The starting design was a helical minibinder of 70 residues, set against a CMP/dCMP-type deaminase domain-containing protein from Pseudomonadota.

Target: MTSRHDQYGMDEARVSQRYSKDPSTQVGCAIIGPGGEVRAKGRNGFPRGCRDDVEIYVDRPRKHLRVTHAEANAVAAAARVGTPLAGSTAYVTAPCCSQCAALLIQAGIVRVVWPAGAELRADWAASAAEARTLFIEAGVQFEELDYAF

Starting binder: QRFEDLSPLEQIRVINKTPPSSPEEFQERRDILRVAADFFDEEGPDREELKRRLLDAMRDYMDRYGPENQ

On binder helix 1, L9 and R13 met target E55, R13 through a salt bridge, while I12 and N16 lay against target V54. Helix 2 stretched from the target's R18 to P23 segment, across target V58, to target R60, which paired with binder D38 and D41. All structures and outcomes here were computed rather than measured, so every binding effect is a prediction.

Trial 1. Mutant L9->H + N16->V; predicted target binding diminished greatly. These helix 1 positions had rested on target E55 and V54, respectively. The variant could not be placed reliably, leaving its contacts and each mutation's share of the loss unknown.

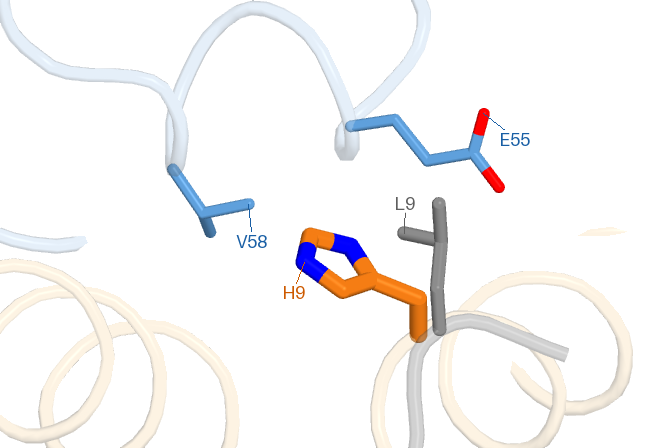
L9->H near target E55 and V58, with the old side chain gray, the new one orange and target residues blue. Each close-up shows one of several predicted models, with close polar atoms joined by dashes; some don't hold up in repeat predictions, and the text doesn't count them.

Trial 2 made P45->E. Predicted outcome: loss of affinity. This binder loop proline had no lasting contact with the target, and the variant's placement was uncertain, so contacts did not explain the loss. Proline's rigidity may have helped shape the loop.

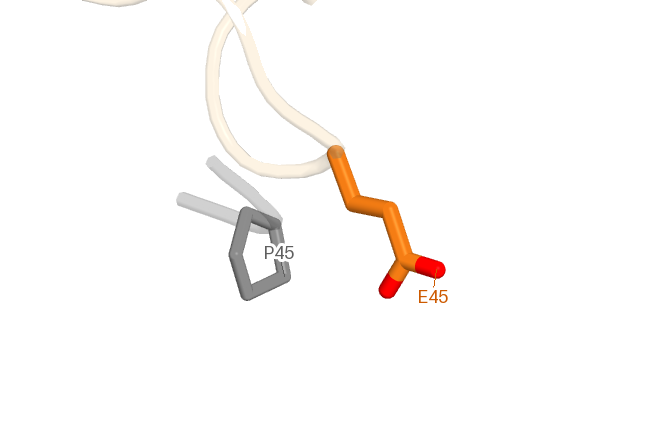
P45->E, with no target residue near enough to draw.

Trial 3. Benchmarked against the running best, the A37->K + D41->Q variant ranked far lower for predicted binding. On helix 2, A37 had nestled against target V58 and R60, and D41 had paired with R60. No dependable pose emerged. Adding a long, positive side chain while removing an acid plausibly suited the arginine poorly.

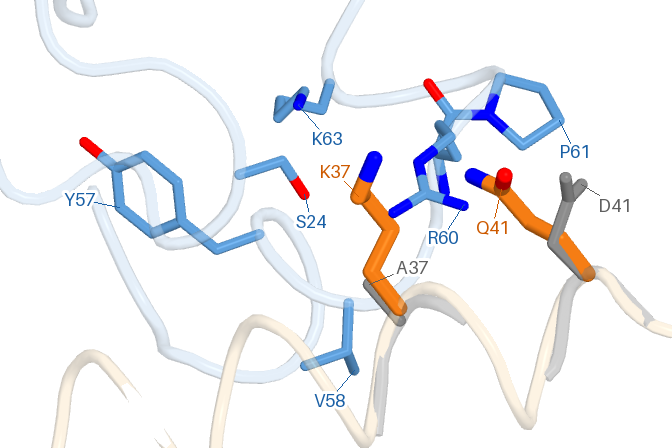
A37->K + D41->Q laid onto the earlier pose, with target S24, Y57, V58, R60, P61 and K63.

Trial 4. Mutant L33->F; modelled binding fell sharply. The helix 2 leucine had occupied a nonpolar patch formed by target P23, V54 and V58. The phenylalanine variant found no convincing position, perhaps because this version of the interface could not accommodate the larger ring.

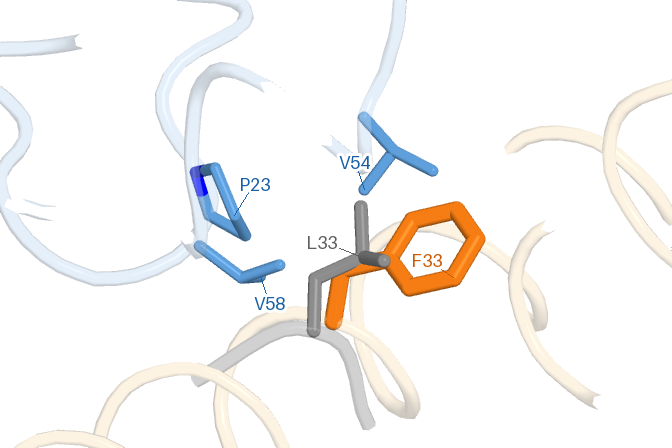
L33->F with target P23, V54 and V58.

Trial 5 combined F26->Y + D38->S. Predicted outcome: a large loss of affinity. On helix 2, F26 had leaned on target Y19 and K21, and D38 had formed a salt bridge with target R60. The new contacts were unresolved. The added hydroxyl, the missing charge or both could have been responsible.

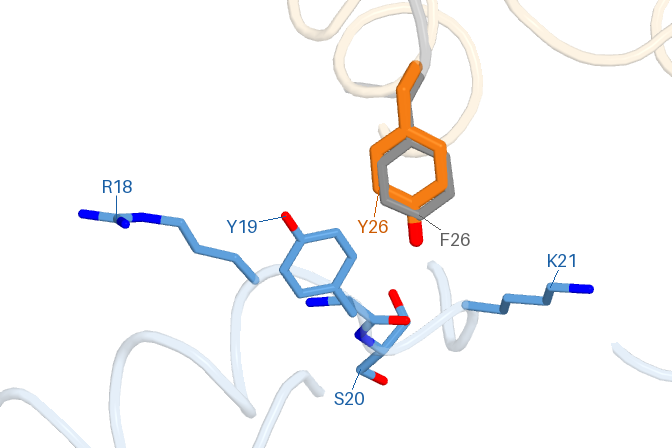
F26->Y overlaid on the earlier pose, with target R18, Y19, S20 and K21.

Trial 6. Against the running best, the I12->R + A37->G variant ranked far lower for computed binding. Binder I12 had covered target V54, and A37 had touched target V58 and R60. The variant's pose was unreliable. Arginine brings charge to a nonpolar contact and glycine tends to loosen helices, so either may have hurt.

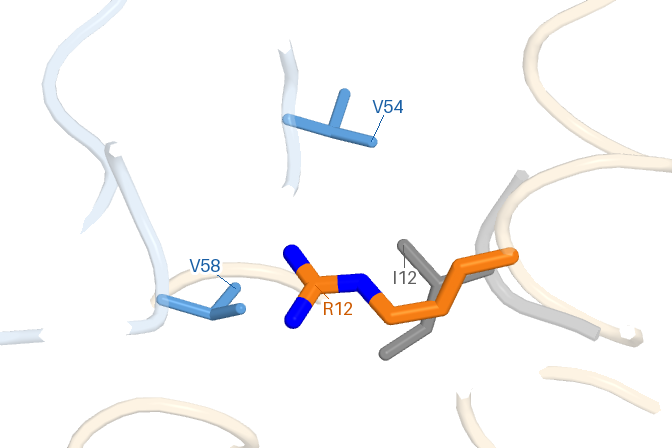
I12->R laid onto the earlier pose, with target V54 and V58.

Trial 7. Mutant F40->N; predicted target binding was enhanced. The phenylalanine, late in helix 2, had rested against target V58, whereas asparagine hydrogen-bonded to that residue's backbone. A small amide probably suited the available backbone better than a bulky ring. The mutation was carried forward in the running best.

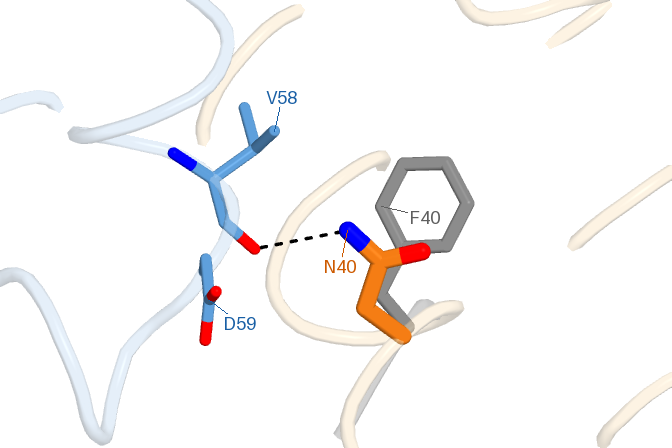
F40->N with target V58 and D59.

Trial 8 combined F26->L + D41->A. Predicted outcome: a large loss of affinity. Binder F26 had lain against target Y19, but leucine only grazed target R18. Alanine gave up the salt bridge to target R60 and scarcely reached it. Contacts thinned at both ends of helix 2, so neither mutation could be singled out.

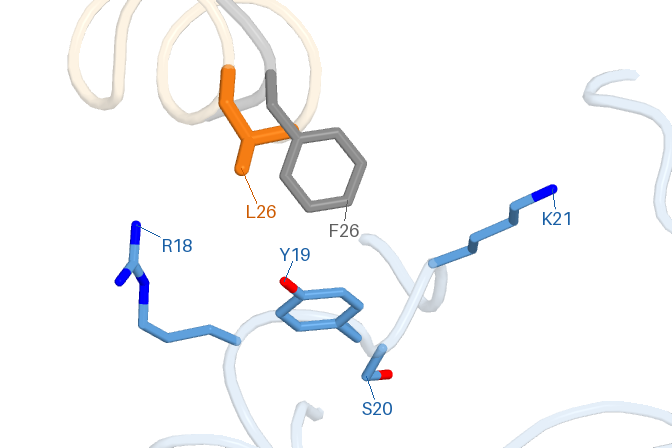
F26->L with target R18, Y19, S20 and K21.

Trial 9. Compared with the running best, the N16->G + D38->E variant ranked far lower for predicted binding. Glycine kept little of the contact with target V54, and glutamate lost the salt bridge to target R60 despite retaining the charge. Binder L9 also came away from target E55, suggesting a wider shift.

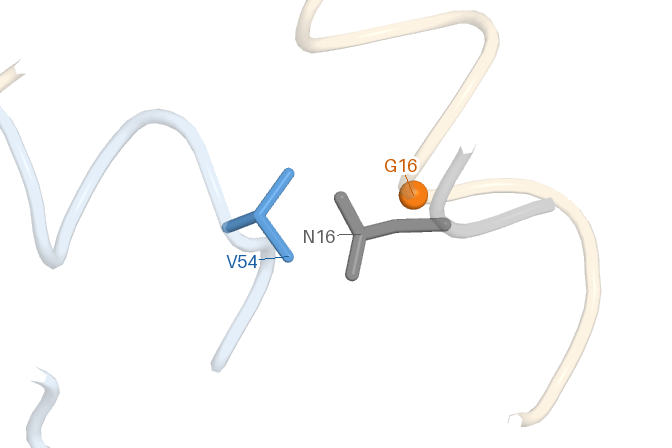
N16->G with target V54.

Trial 10. Mutant D38->E + K51->L; expected binding diminished greatly. Binder D38 had paired with target R60, while K51, on helix 3, had no regular target contact. No trustworthy pose was obtained. This second loss involving E38 hinted that the acid's length mattered, although both cases included another mutation.

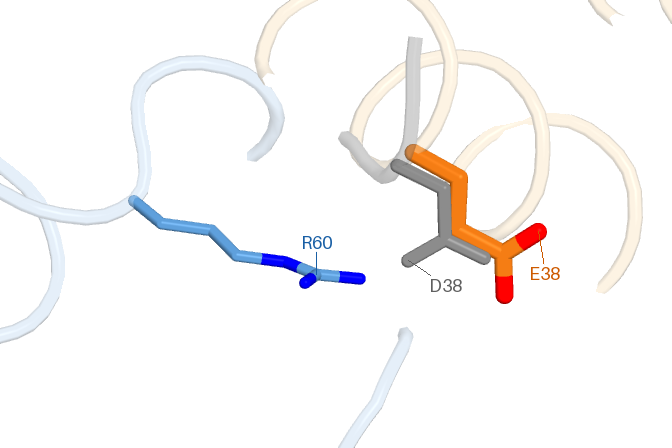
D38->E with target R60.

Trial 11 made N16->D. Predicted outcome: essentially no change in affinity. Aspartate kept the helix 1 contact with target V54 and added a hydrogen bond to its backbone, but sat near the negatively charged target D53. Bond and repulsion may have cancelled. The running best kept N16.

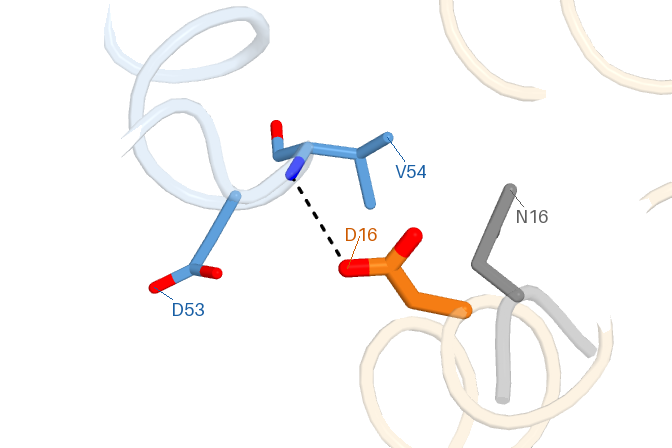
N16->D with target D53 and V54.

Trial 12. Benchmarked against the running best, the N16->D + D41->T variant ranked lower for modelled binding. Binder D16 still lay against target V54, while threonine left only a faint touch where the salt bridge to target R60 had been. Since N16->D alone had been neutral, the lost bridge was the likelier cause.

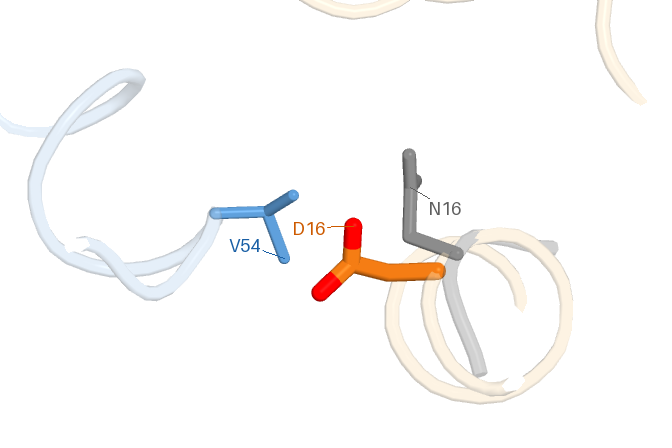
N16->D with target V54.

Trial 13. Mutant F26->Y; predicted target binding diminished. The binder's ring exchanged its packing against target Y19 for a hydrogen bond to the backbone of target S20. The bond apparently did not repay the lost packing, perhaps because a hydroxyl must shed water to make it.

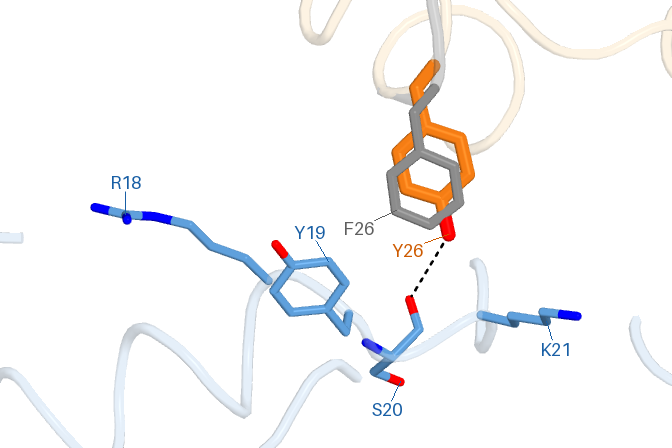
F26->Y with target R18, Y19, S20 and K21.

Trial 14 combined L9->Y + F26->S. Predicted outcome: a large loss of affinity. Binder L9 had met target E55, and F26 had met target Y19. The variant had no well-defined placement. Removing the ring at position 26 was a plausible cost, though extra bulk at position 9 could also have contributed.

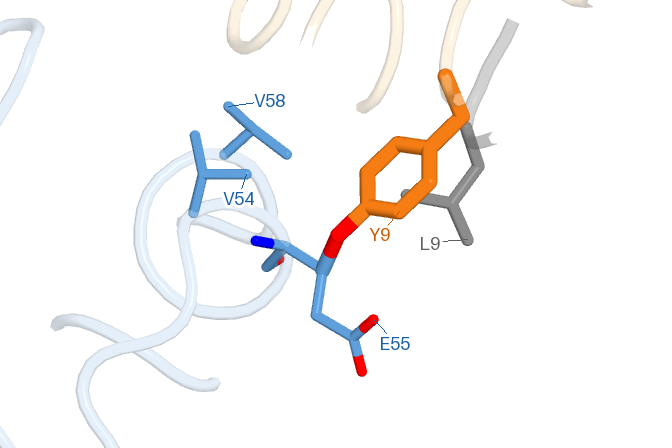
L9->Y with target V54, E55 and V58.

Trial 15. Set against the running best, the L9->M + R30->M variant ranked higher for predicted binding. M9 preserved the contact with target E55. On helix 2, R30 had hydrogen-bonded to the backbone of target R18 and S20 and touched target P23 and Q26. M30 instead lay against target K21 and P23, while binder Q27 picked up a backbone bond to R18. A flexible, uncharged chain may have suited the lysine and proline better, but neither mutation was tested alone. Both were carried forward.

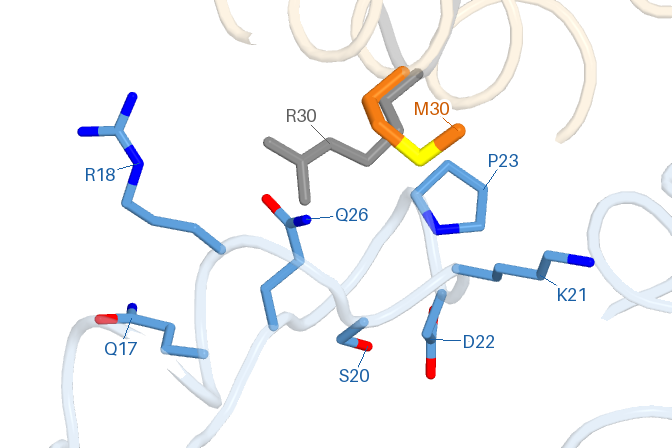
R30->M with target Q17, R18, S20, K21, D22, P23 and Q26.

Trial 16. Mutant I12->L + N16->D; computed binding dropped steeply. Both helix 1 positions had contacted target V54, and the variant could not be positioned with confidence. The earlier neutrality of N16->D suggested that isoleucine's shape mattered, although the surrounding sequence had since changed.

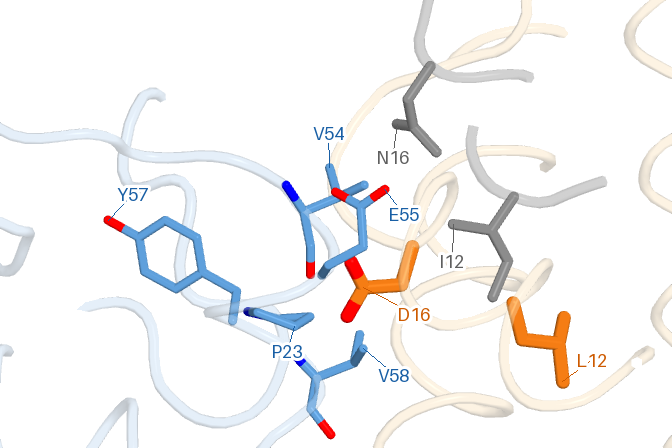
I12->L + N16->D overlaid on the earlier pose, with target P23, V54, E55, Y57 and V58.

Trial 17 combined I12->P + D41->E. Predicted outcome: a large loss of affinity. Binder I12 had covered target V54, and D41 had both pressed against target R60 and formed a salt bridge with it. The new arrangement was uncertain. Proline probably disturbed helix 1, and the longer acid may have fitted less well.

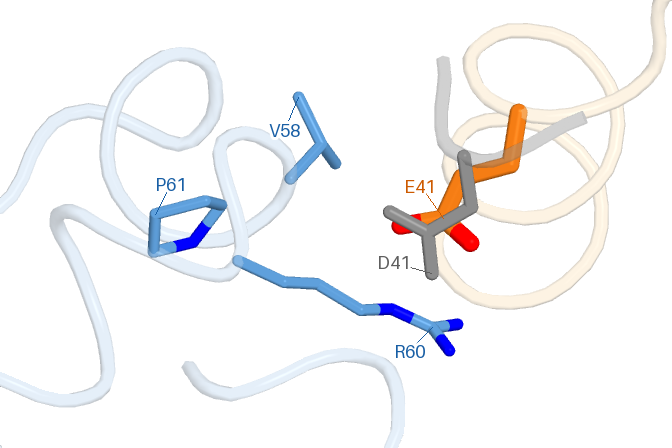
D41->E with target V58, R60 and P61.

Trial 18. Benchmarked against the running best, the N16->D + L33->F variant ranked higher for predicted binding. D16 stayed against target V54, adding a hydrogen bond to its backbone and a salt bridge to target K21. F33 retained leucine's contacts with target P23 and V54, but not V58. Binder F26 gained contact with target S20, and D41 stopped packing against target R60 while keeping its salt bridge.

Singly, in earlier designs, N16->D had been neutral and L33->F strongly unfavorable. Their pairing, the intervening mutations or both may have changed the fit. Both were carried forward.

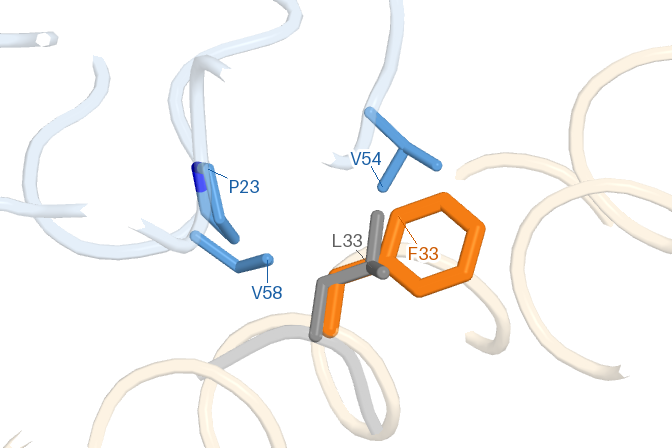
L33->F with target P23, V54 and V58.

Trial 19. Mutant R13->N; predicted target binding was roughly preserved. In the running best, this helix 1 arginine simply rested against target E55. Asparagine hydrogen-bonded to E55 instead, and binder I12 gained contact with target V58. The exchange appeared about even and was not kept.

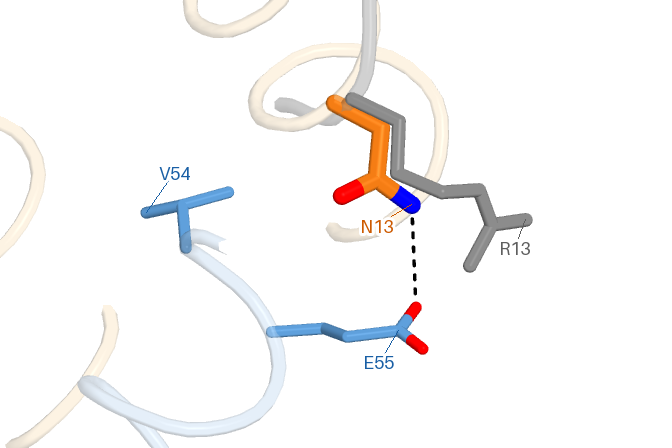
R13->N with target V54 and E55.

The best design overall came from trial 18 and carried L9->M + N16->D + R30->M + L33->F + F40->N. It ranked far above the start for predicted binding, with a confidently modelled interface.

Final binder: QRFEDLSPMEQIRVIDKTPPSSPEEFQERMDIFRVAADFNDEEGPDREELKRRLLDAMRDYMDRYGPENQ

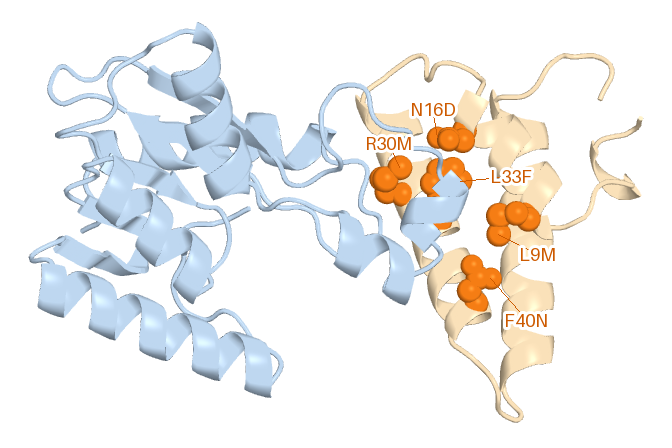
The final complex, with the target pale blue, the binder pale orange and side chains that differ from the start as orange spheres.

For this target, the predictions favored nonpolar cover over its P23, V54 and V58, supplied by binder M9, I12, M30, F33, A36 and A37. At one end, they preferred phenylalanine to tyrosine at binder position 26, against target Y19. At the other, they favored the short acids D38 and D41 beside target R60, with clearer evidence for D41, and a small amide at position 40 to bond with the backbone of target V58. Binder position 13 accepted either arginine or asparagine. D16, reaching target K21, and F33 were favored only as a pair in a design already holding M9, M30 and N40.

The predictions argued against replacing binder F26, the loop residue P45 or either aspartate facing target R60, even with glutamate. Changes to I12 or A37, glycine or valine at position 16, and histidine or tyrosine at position 9 also accompanied large predicted losses, although all were tried only in double mutants.